The binder covers a mostly helical patch of ribosomal RNA small subunit methyltransferase D from Verrucomicrobiota, where leucines and prolines lie among arginines, serines and acidic loop residues.

Target sequence: MALRVISGTAGGLLLEVPRGVEIRPALGRVKGAIFSSLGEWIVDKRVLDLYAGTGSLGIEALSRGAREATFVDLANSCCRAIRHNLLKTGFTGQVIEADALRFLLRDQHQYDIVFASPPYEKKALILDQHPLLSSVPPRLAPHGLLIWEFFRRNQLEHPAPWRVRWQRRAGETIVVMLELEG

Starting minibinder, 63 residues: VTQAEYAKQLNLKAFVEYVAKASGSPSHRLFTAEEKALIAERYGEANLRAVLEAERRWLERNR

The two are predicted to dock like this:
Amino acid sequence: MALRVISGTAGGLLLEVPRGVEIRPALGRVKGAIFSSLGEWIVDKRVLDLYAGTGSLGIEALSRGAREATFVDLANSCCRAIRHNLLKTGFTGQVIEADALRFLLRDQHQYDIVFASPPYEKKALILDQHPLLSSVPPRLAPHGLLIWEFFRRNQLEHPAPWRVRWQRRAGETIVVMLELEG
Amino acid sequence: VTQAEYAKQLNLKAFVEYVAKASGSPSHRLFTAEEKALIAERYGEANLRAVLEAERRWLERNR
Repeated sequence: MALRVISGTAGGLLLEVPRGVEIRPALGRVKGAIFSSLGEWIVDKRVLDLYAGTGSLGIEALSRGAREATFVDLANSCCRAIRHNLLKTGFTGQVIEADALRFLLRDQHQYDIVFASPPYEKKALILDQHPLLSSVPPRLAPHGLLIWEFFRRNQLEHPAPWRVRWQRRAGETIVVMLELEG
Repeated sequence: VTQAEYAKQLNLKAFVEYVAKASGSPSHRLFTAEEKALIAERYGEANLRAVLEAERRWLERNR
């Protein structure tokens, strides 16, 4: 399956996928849903791409006019692929080889958009106590968004302090857009 | 609850487990002294103590 930037200044460009990395089948639909919802708001925004994989979400944001993107992935092969893909697109960005939760604890920057696509929890789980919900707020700028992809058998019931702005299913993936109440 | 108040809440139940799943070195500590200081600063001393107890239990199980 070819992985491409959908739109923006790098639209149509092929992204490299490291050997052994599995691309979620619905990624194109997920990107479509996310960036259609964000529209022009993405312009000049600071982006954090957690569990970045190939960097597809963060790179799409850059292509559509985001100011800057930071990519975090624990896998060295993913980090190398992200750097290669940034070079191919002509974009610059920070690429950090680290566990996402450790990164969130240590980082001192704030972001307007945080993408998180952690490895799927295959069991049917309620994610209301997931550590992302408490680890992201310190790094979130005012009016910032957490955009989280998880497995279709998982759900958020009462993810206080977060409000679900919207949610969409795309194949085996649910994507939620979350904002803090207040 | 304000955004600042939310930033002080820690979902402890899964926090240690998720960090441990990403760790490749279970025979040591999960968190550095610097990270423990950050947990205390950001989430408070009570949460740090809970994290340390969860860390201890996890390390015991994976000895």

All structures, and the effect of every substitution, are inferred from computation rather than measured. Each step modifies the running best, initially the starting design. Substitutions are always in the binder, and residues numbered above 63 are always the target's.

## Step 1

Binder L10 grazes target S134, while binder H28 has no stable contact. What is the predicted binding consequence of L10F+H28E?

None. F10 still only grazes S134 and E28 makes no lasting contact, which may explain the tie. The starting design stays.

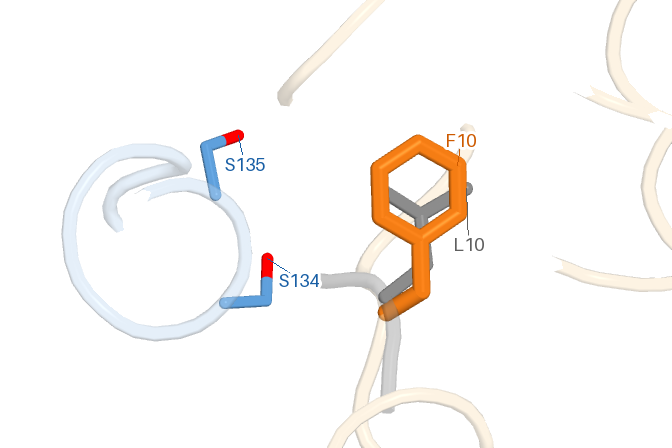
L10F near target S134 and S135, with the old side chain gray, the new one orange and target residues blue. In every panel, a dashed line is a polar contact in that particular model; the discussion ignores those that don't recur across predictions.

## Step 2

Binder F15, in helix 2, rests on target P131, and L10 skims S134. Which direction does predicted binding move with L10F+F15Y?

Nowhere; it stays about flat. F10 settles against S134 and Y15 adds target L101, but binder Q3 and A7 lose their contacts, perhaps offsetting the gains. Neither substitution is kept.

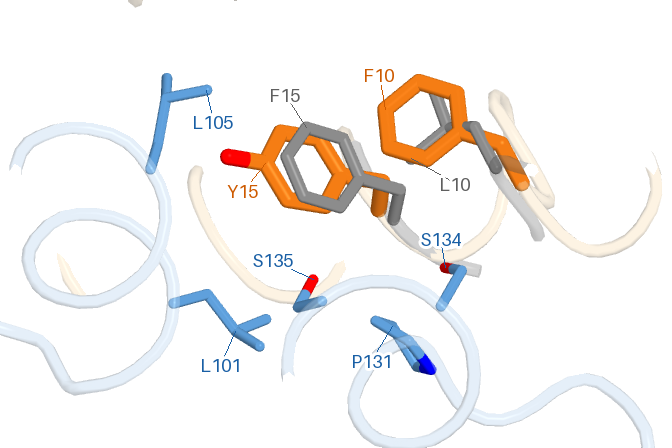
L10F+F15Y beside target L101, P131 and S134.

## Step 3

In helix 3, binder L38 lies against target L105 and R106, while R42 hydrogen-bonds to the backbone of L104 and L105. How does L38S+R42Y change predicted affinity?

Probably lowers it. No reliable pose emerges to explain why, though serine offers less hydrophobic surface and tyrosine cannot copy arginine's hydrogen bonding.

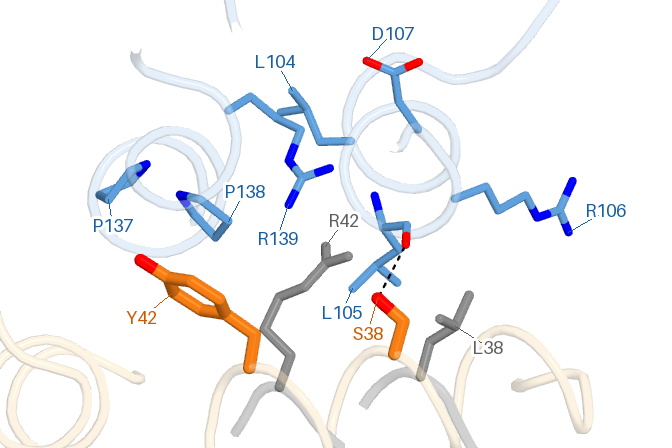
L38S+R42Y around target L104, L105 and R106.

## Step 4

Binder L30, in a loop, makes a backbone hydrogen bond to target R102; L10 brushes S134. True or false: L10H+L30A changes predicted binding very little.

False; it deteriorates sharply, and the binder's placement becomes uncertain. Alanine may support the loop less well than leucine, but the histidine could also be responsible.

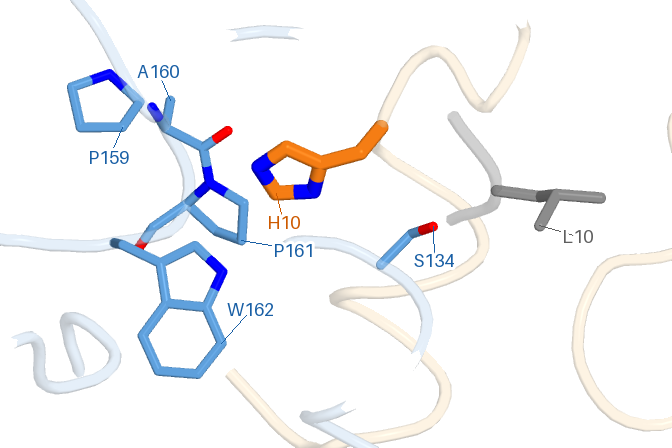
L10H, laid onto the earlier pose, near target S134 and P161.

## Step 5

Binder loop residue N11 touches target Q129 and makes a backbone hydrogen bond with S134; R42 bonds to the L104 and L105 backbone. Is N11Q+R42W predicted to improve on the running best?

No, it is roughly equal and is set aside. The binder shifts, W42 makes no stable contact, and Q11 bonds to the L104 backbone while touching L105 and S135. Glutamine may partly take over arginine's role.

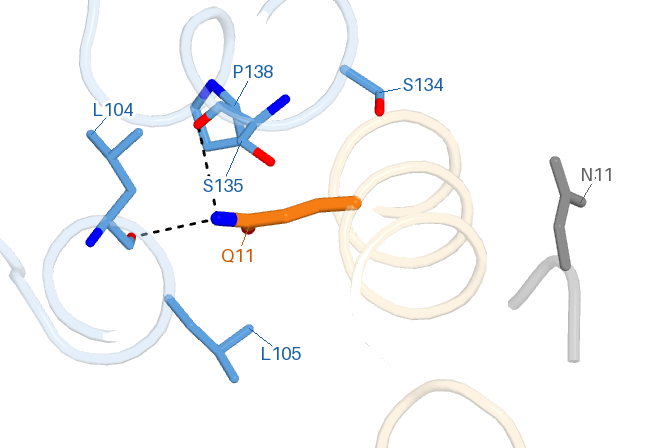
N11Q near target L104, L105 and S135, with the old binder laid onto the new pose.

## Step 6

Binder Y6, in helix 1, contacts target P161, L180 and E181; L10 just reaches S134. If I introduce Y6W+L10F, does predicted binding go down?

No, it holds steady. W6 lies on target P137 and P161, and F10 meets S134. Aromatic rings suit proline surfaces, so this may be an even trade. The running best is unchanged.

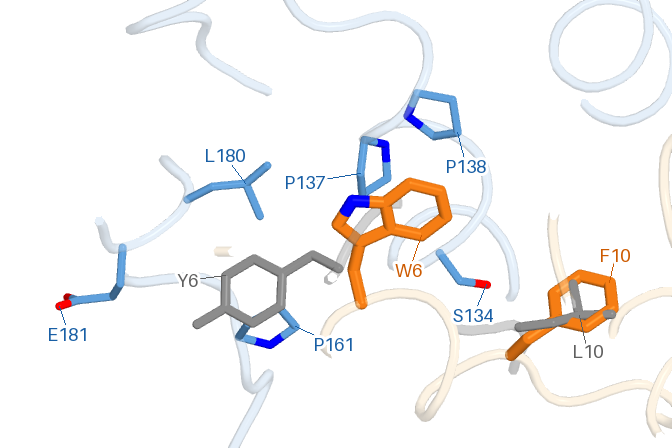
Y6W+L10F among target S134, P137 and P161.

## Step 7

Binder F15 covers target P131, and L30 has its backbone bond to R102. What verdict describes the predicted effect of F15I+L30W on binding?

Decline. The new contacts are uncertain. Losing the ring against proline or crowding the loop with tryptophan could each contribute.

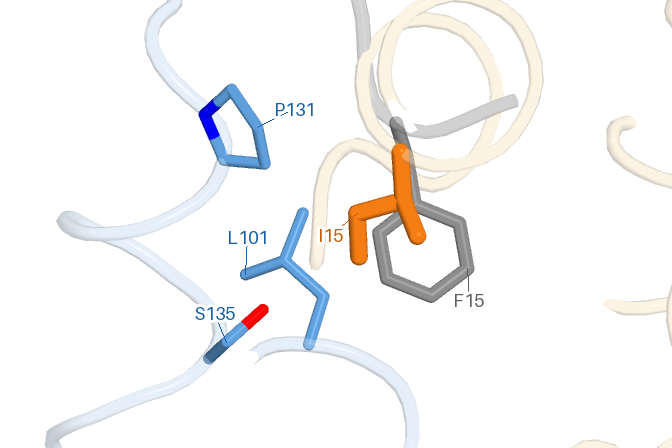
F15I near target L101, P131 and S135.

## Step 8

Binder E35, in helix 3, forms salt bridges with target R102 and R106; terminal V1 grazes E181. Which way does predicted binding move with V1E+E35Y?

Steeply downward, leaving no dependable pose. Tyrosine lacks the charge that complements the arginines, a likely cost, and E1 might also repel target E181.

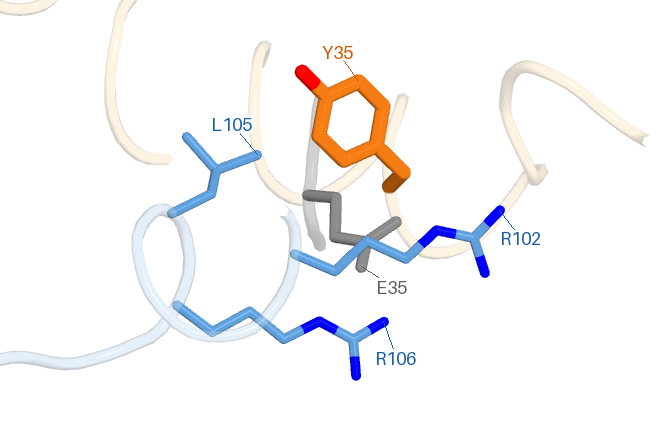
E35Y beside target R102, L105 and R106.

## Step 9

Binder V19, in helix 2, sits against target L101 and R102, while E35 pairs with R102 and R106. How does V19F+E35D change expected affinity?

Probably lowers it. With the pose unresolved, the reasons are tentative: aspartate keeps the charge but may fall short of the arginines, and phenylalanine may overfill valine's space.

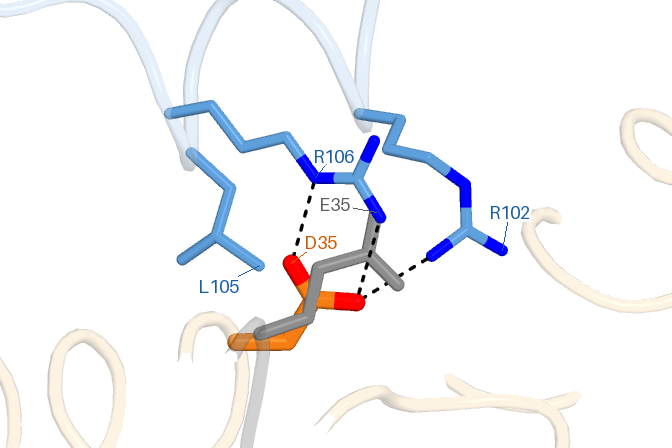
E35D beside target R102, L105 and R106.

## Step 10

Binder I39, in helix 3, leans on target L105; Y6 touches P161, L180 and E181. True or false: Y6M+I39Y leaves modelled binding nearly unchanged.

False; it worsens greatly, and the binder cannot be placed reliably. Tyrosine may be too bulky beside L105, or methionine a poor stand-in for a ring.

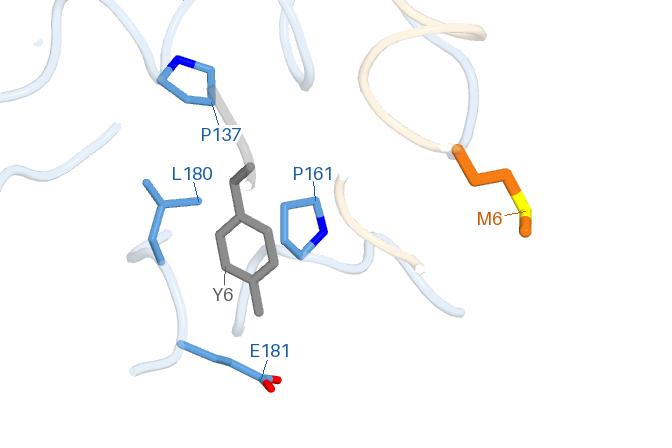
Y6M, laid onto the earlier pose, near target P161, L180 and E181.

## Step 11

Binder Q9, in helix 1, lightly touches target S134 and P161; A22, in helix 2, meets D99. Would Q9L+A22T be a predicted improvement on the running best?

No, a step backward. L9 rests on P161 and T22 hydrogen-bonds to D99. Binder Q3 and A7 lose contacts, but they also do so in neutral steps, so the contacts do not explain the decline.

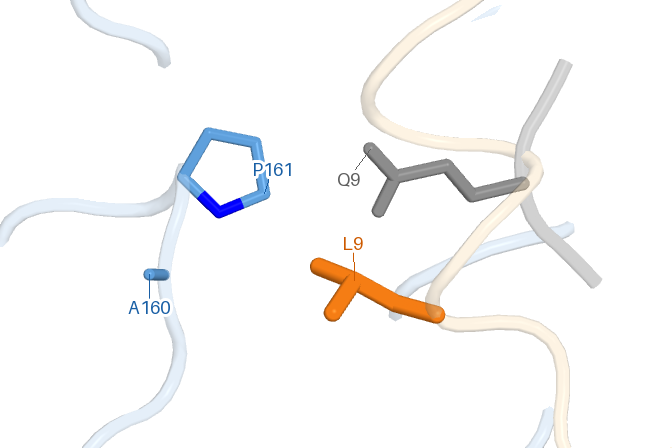
Q9L near target A160 and P161, with the old binder laid onto the new pose.

## Step 12

Binder N11 and helix 3 residue Y43 both hydrogen-bond with target S134, and N11 also touches Q129. If I introduce N11V+Y43V, does predicted binding go down?

Yes, it drops a long way. No trustworthy pose results, but valine has neither tyrosine's reach nor a polar group, so the bonding around S134 plausibly suffers.

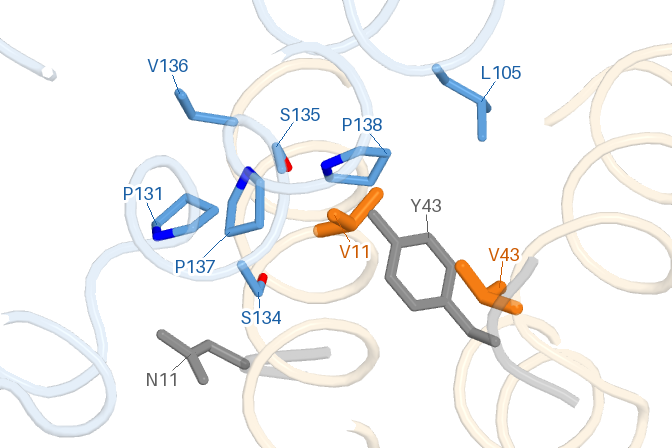
N11V+Y43V, laid onto the earlier pose, around target P131, S134 and S135.

## Step 13

Binder K13, in helix 2, has no lasting contact, whereas R42 bonds to the target backbone and lies against L105 and P138. What does K13Q+R42Y mean for predicted binding?

Decline. Q13 remains unengaged, and Y42 only skims target L105, D107 and R139. The lost hydrogen bonds are the likely cost, with no replacement like that in step 5.

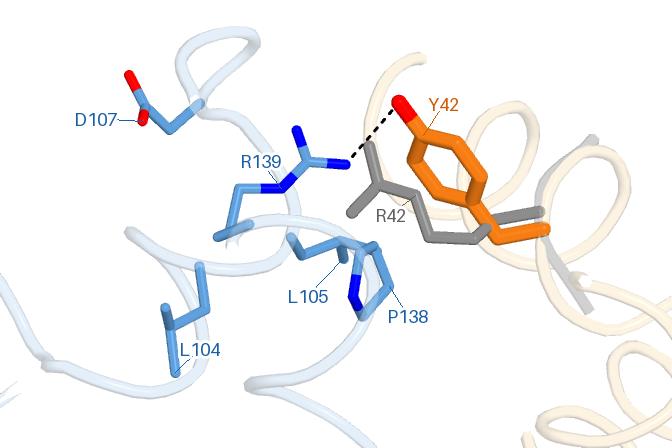
R42Y near target L105, D107 and R139.

## Step 14

Binder A22 abuts target D99, and L38 covers L105 and R106. Which direction does modelled binding take with A22I+L38V?

Far downward, with the pose in doubt. Isoleucine may crowd the aspartate, while valine is shorter than leucine and less suited to a helix.

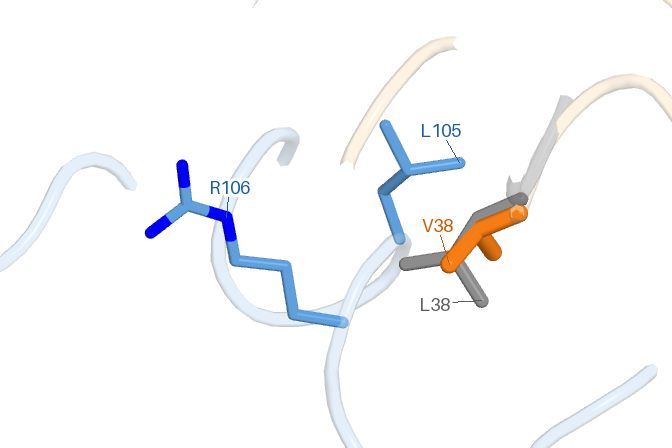
L38V beside target L105 and R106.

## Step 15

Binder F15 rests on target P131, and I39 on L105. How does F15Y+I39L change predicted affinity?

Probably raises it, and by a lot; this becomes the running best. The pose shifts, and Y15 hydrogen-bonds to the target L101 backbone while touching L101, L105 and P131. L39 stays on L105. Since F15Y brings no gain alongside L10F in step 2, leucine's different branching may let the binder seat better, alone or together with the tyrosine.

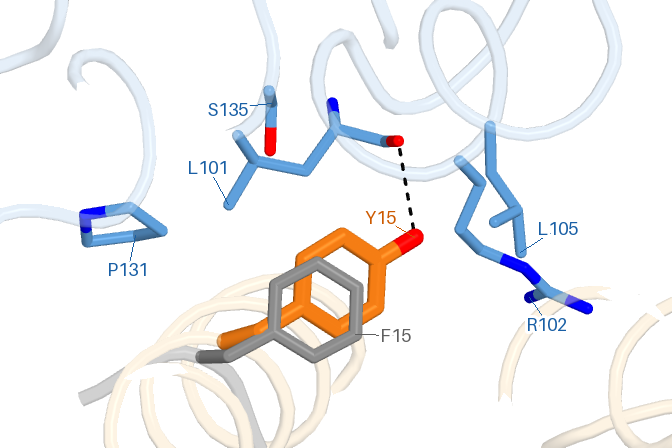
F15Y among target L101, L105 and P131.

## Step 16

Binder Y18, in helix 2, hydrogen-bonds to target E121 and lies against H130 and P131; E35 forms a salt bridge with R102. True or false: compared with the running best, Y18W+E35F changes predicted binding very little.

False; it deteriorates severely, and no pose is convincing. Removing both the hydroxyl and the negative charge probably breaks those polar pairings, though their shares cannot be separated.

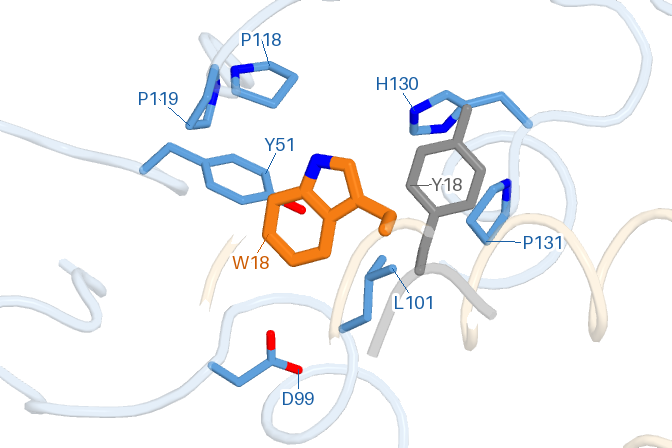
Y18W near target L101, H130 and P131.

## Step 17

Neither binder L12, at the start of helix 2, nor A50, in helix 4, touches the target consistently. Is L12P+A50E predicted to be an improvement on the running best?

Yes, an improvement, and both are carried forward. Neither new residue engages the target. Elsewhere, binder V1 gains target P161 and L180 and Y6 gains P137, while Y15 loses L101 and L105. The effect seems indirect: proline may stiffen the start of its helix, or glutamate may favor the fold.

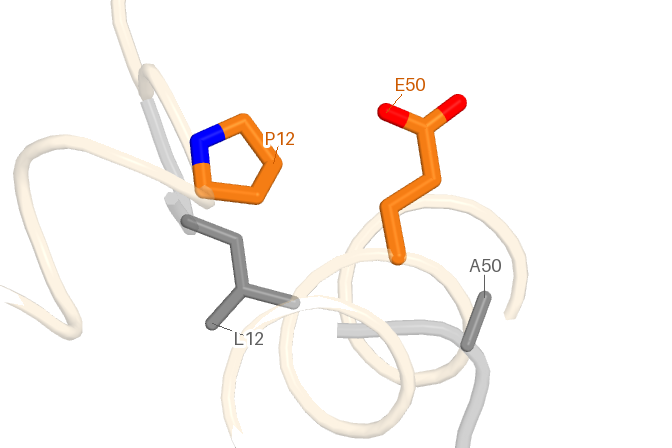
L12P+A50E, with no target residue close enough to be drawn.

## What the target wants

The overall best design carries L12P+F15Y+I39L+A50E and is predicted to bind far better than the start.

Final sequence: VTQAEYAKQLNPKAYVEYVAKASGSPSHRLFTAEEKALLAERYGEANLREVLEAERRWLERNR

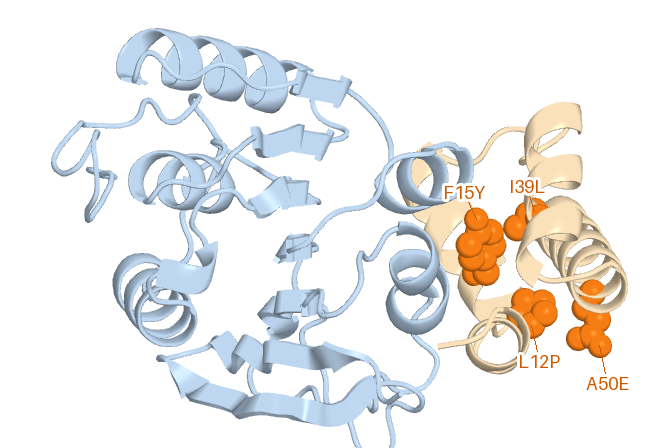
The final complex, with the target pale blue, the binder pale orange and side chains that differ from the start as orange spheres.

The predictions favor a helix 3 that surrounds target L105 with leucines at binder positions 38 and 39 and offers glutamate at 35 to target R102 and R106. Long hydrogen-bond donors, binder R42 and Y43, reach the target backbone. In helix 2, they favor Y18 against target E121 and P131, with compact V19 and A22 facing L101 and D99. Binder Q9, N11 and the L30 backbone add hydrogen bonds, and an aromatic residue at 6 covers target prolines.

Binder Y15 with L39, and P12 with E50, are favored as pairs, while phenylalanine at 10 is merely tolerated. The predictions discourage replacing E35, shrinking L38, enlarging A22, putting tyrosine at 39 or 42, or stripping the polar groups from 11 and 43. Because every substitution comes with a partner, each warning about a single position remains an inference.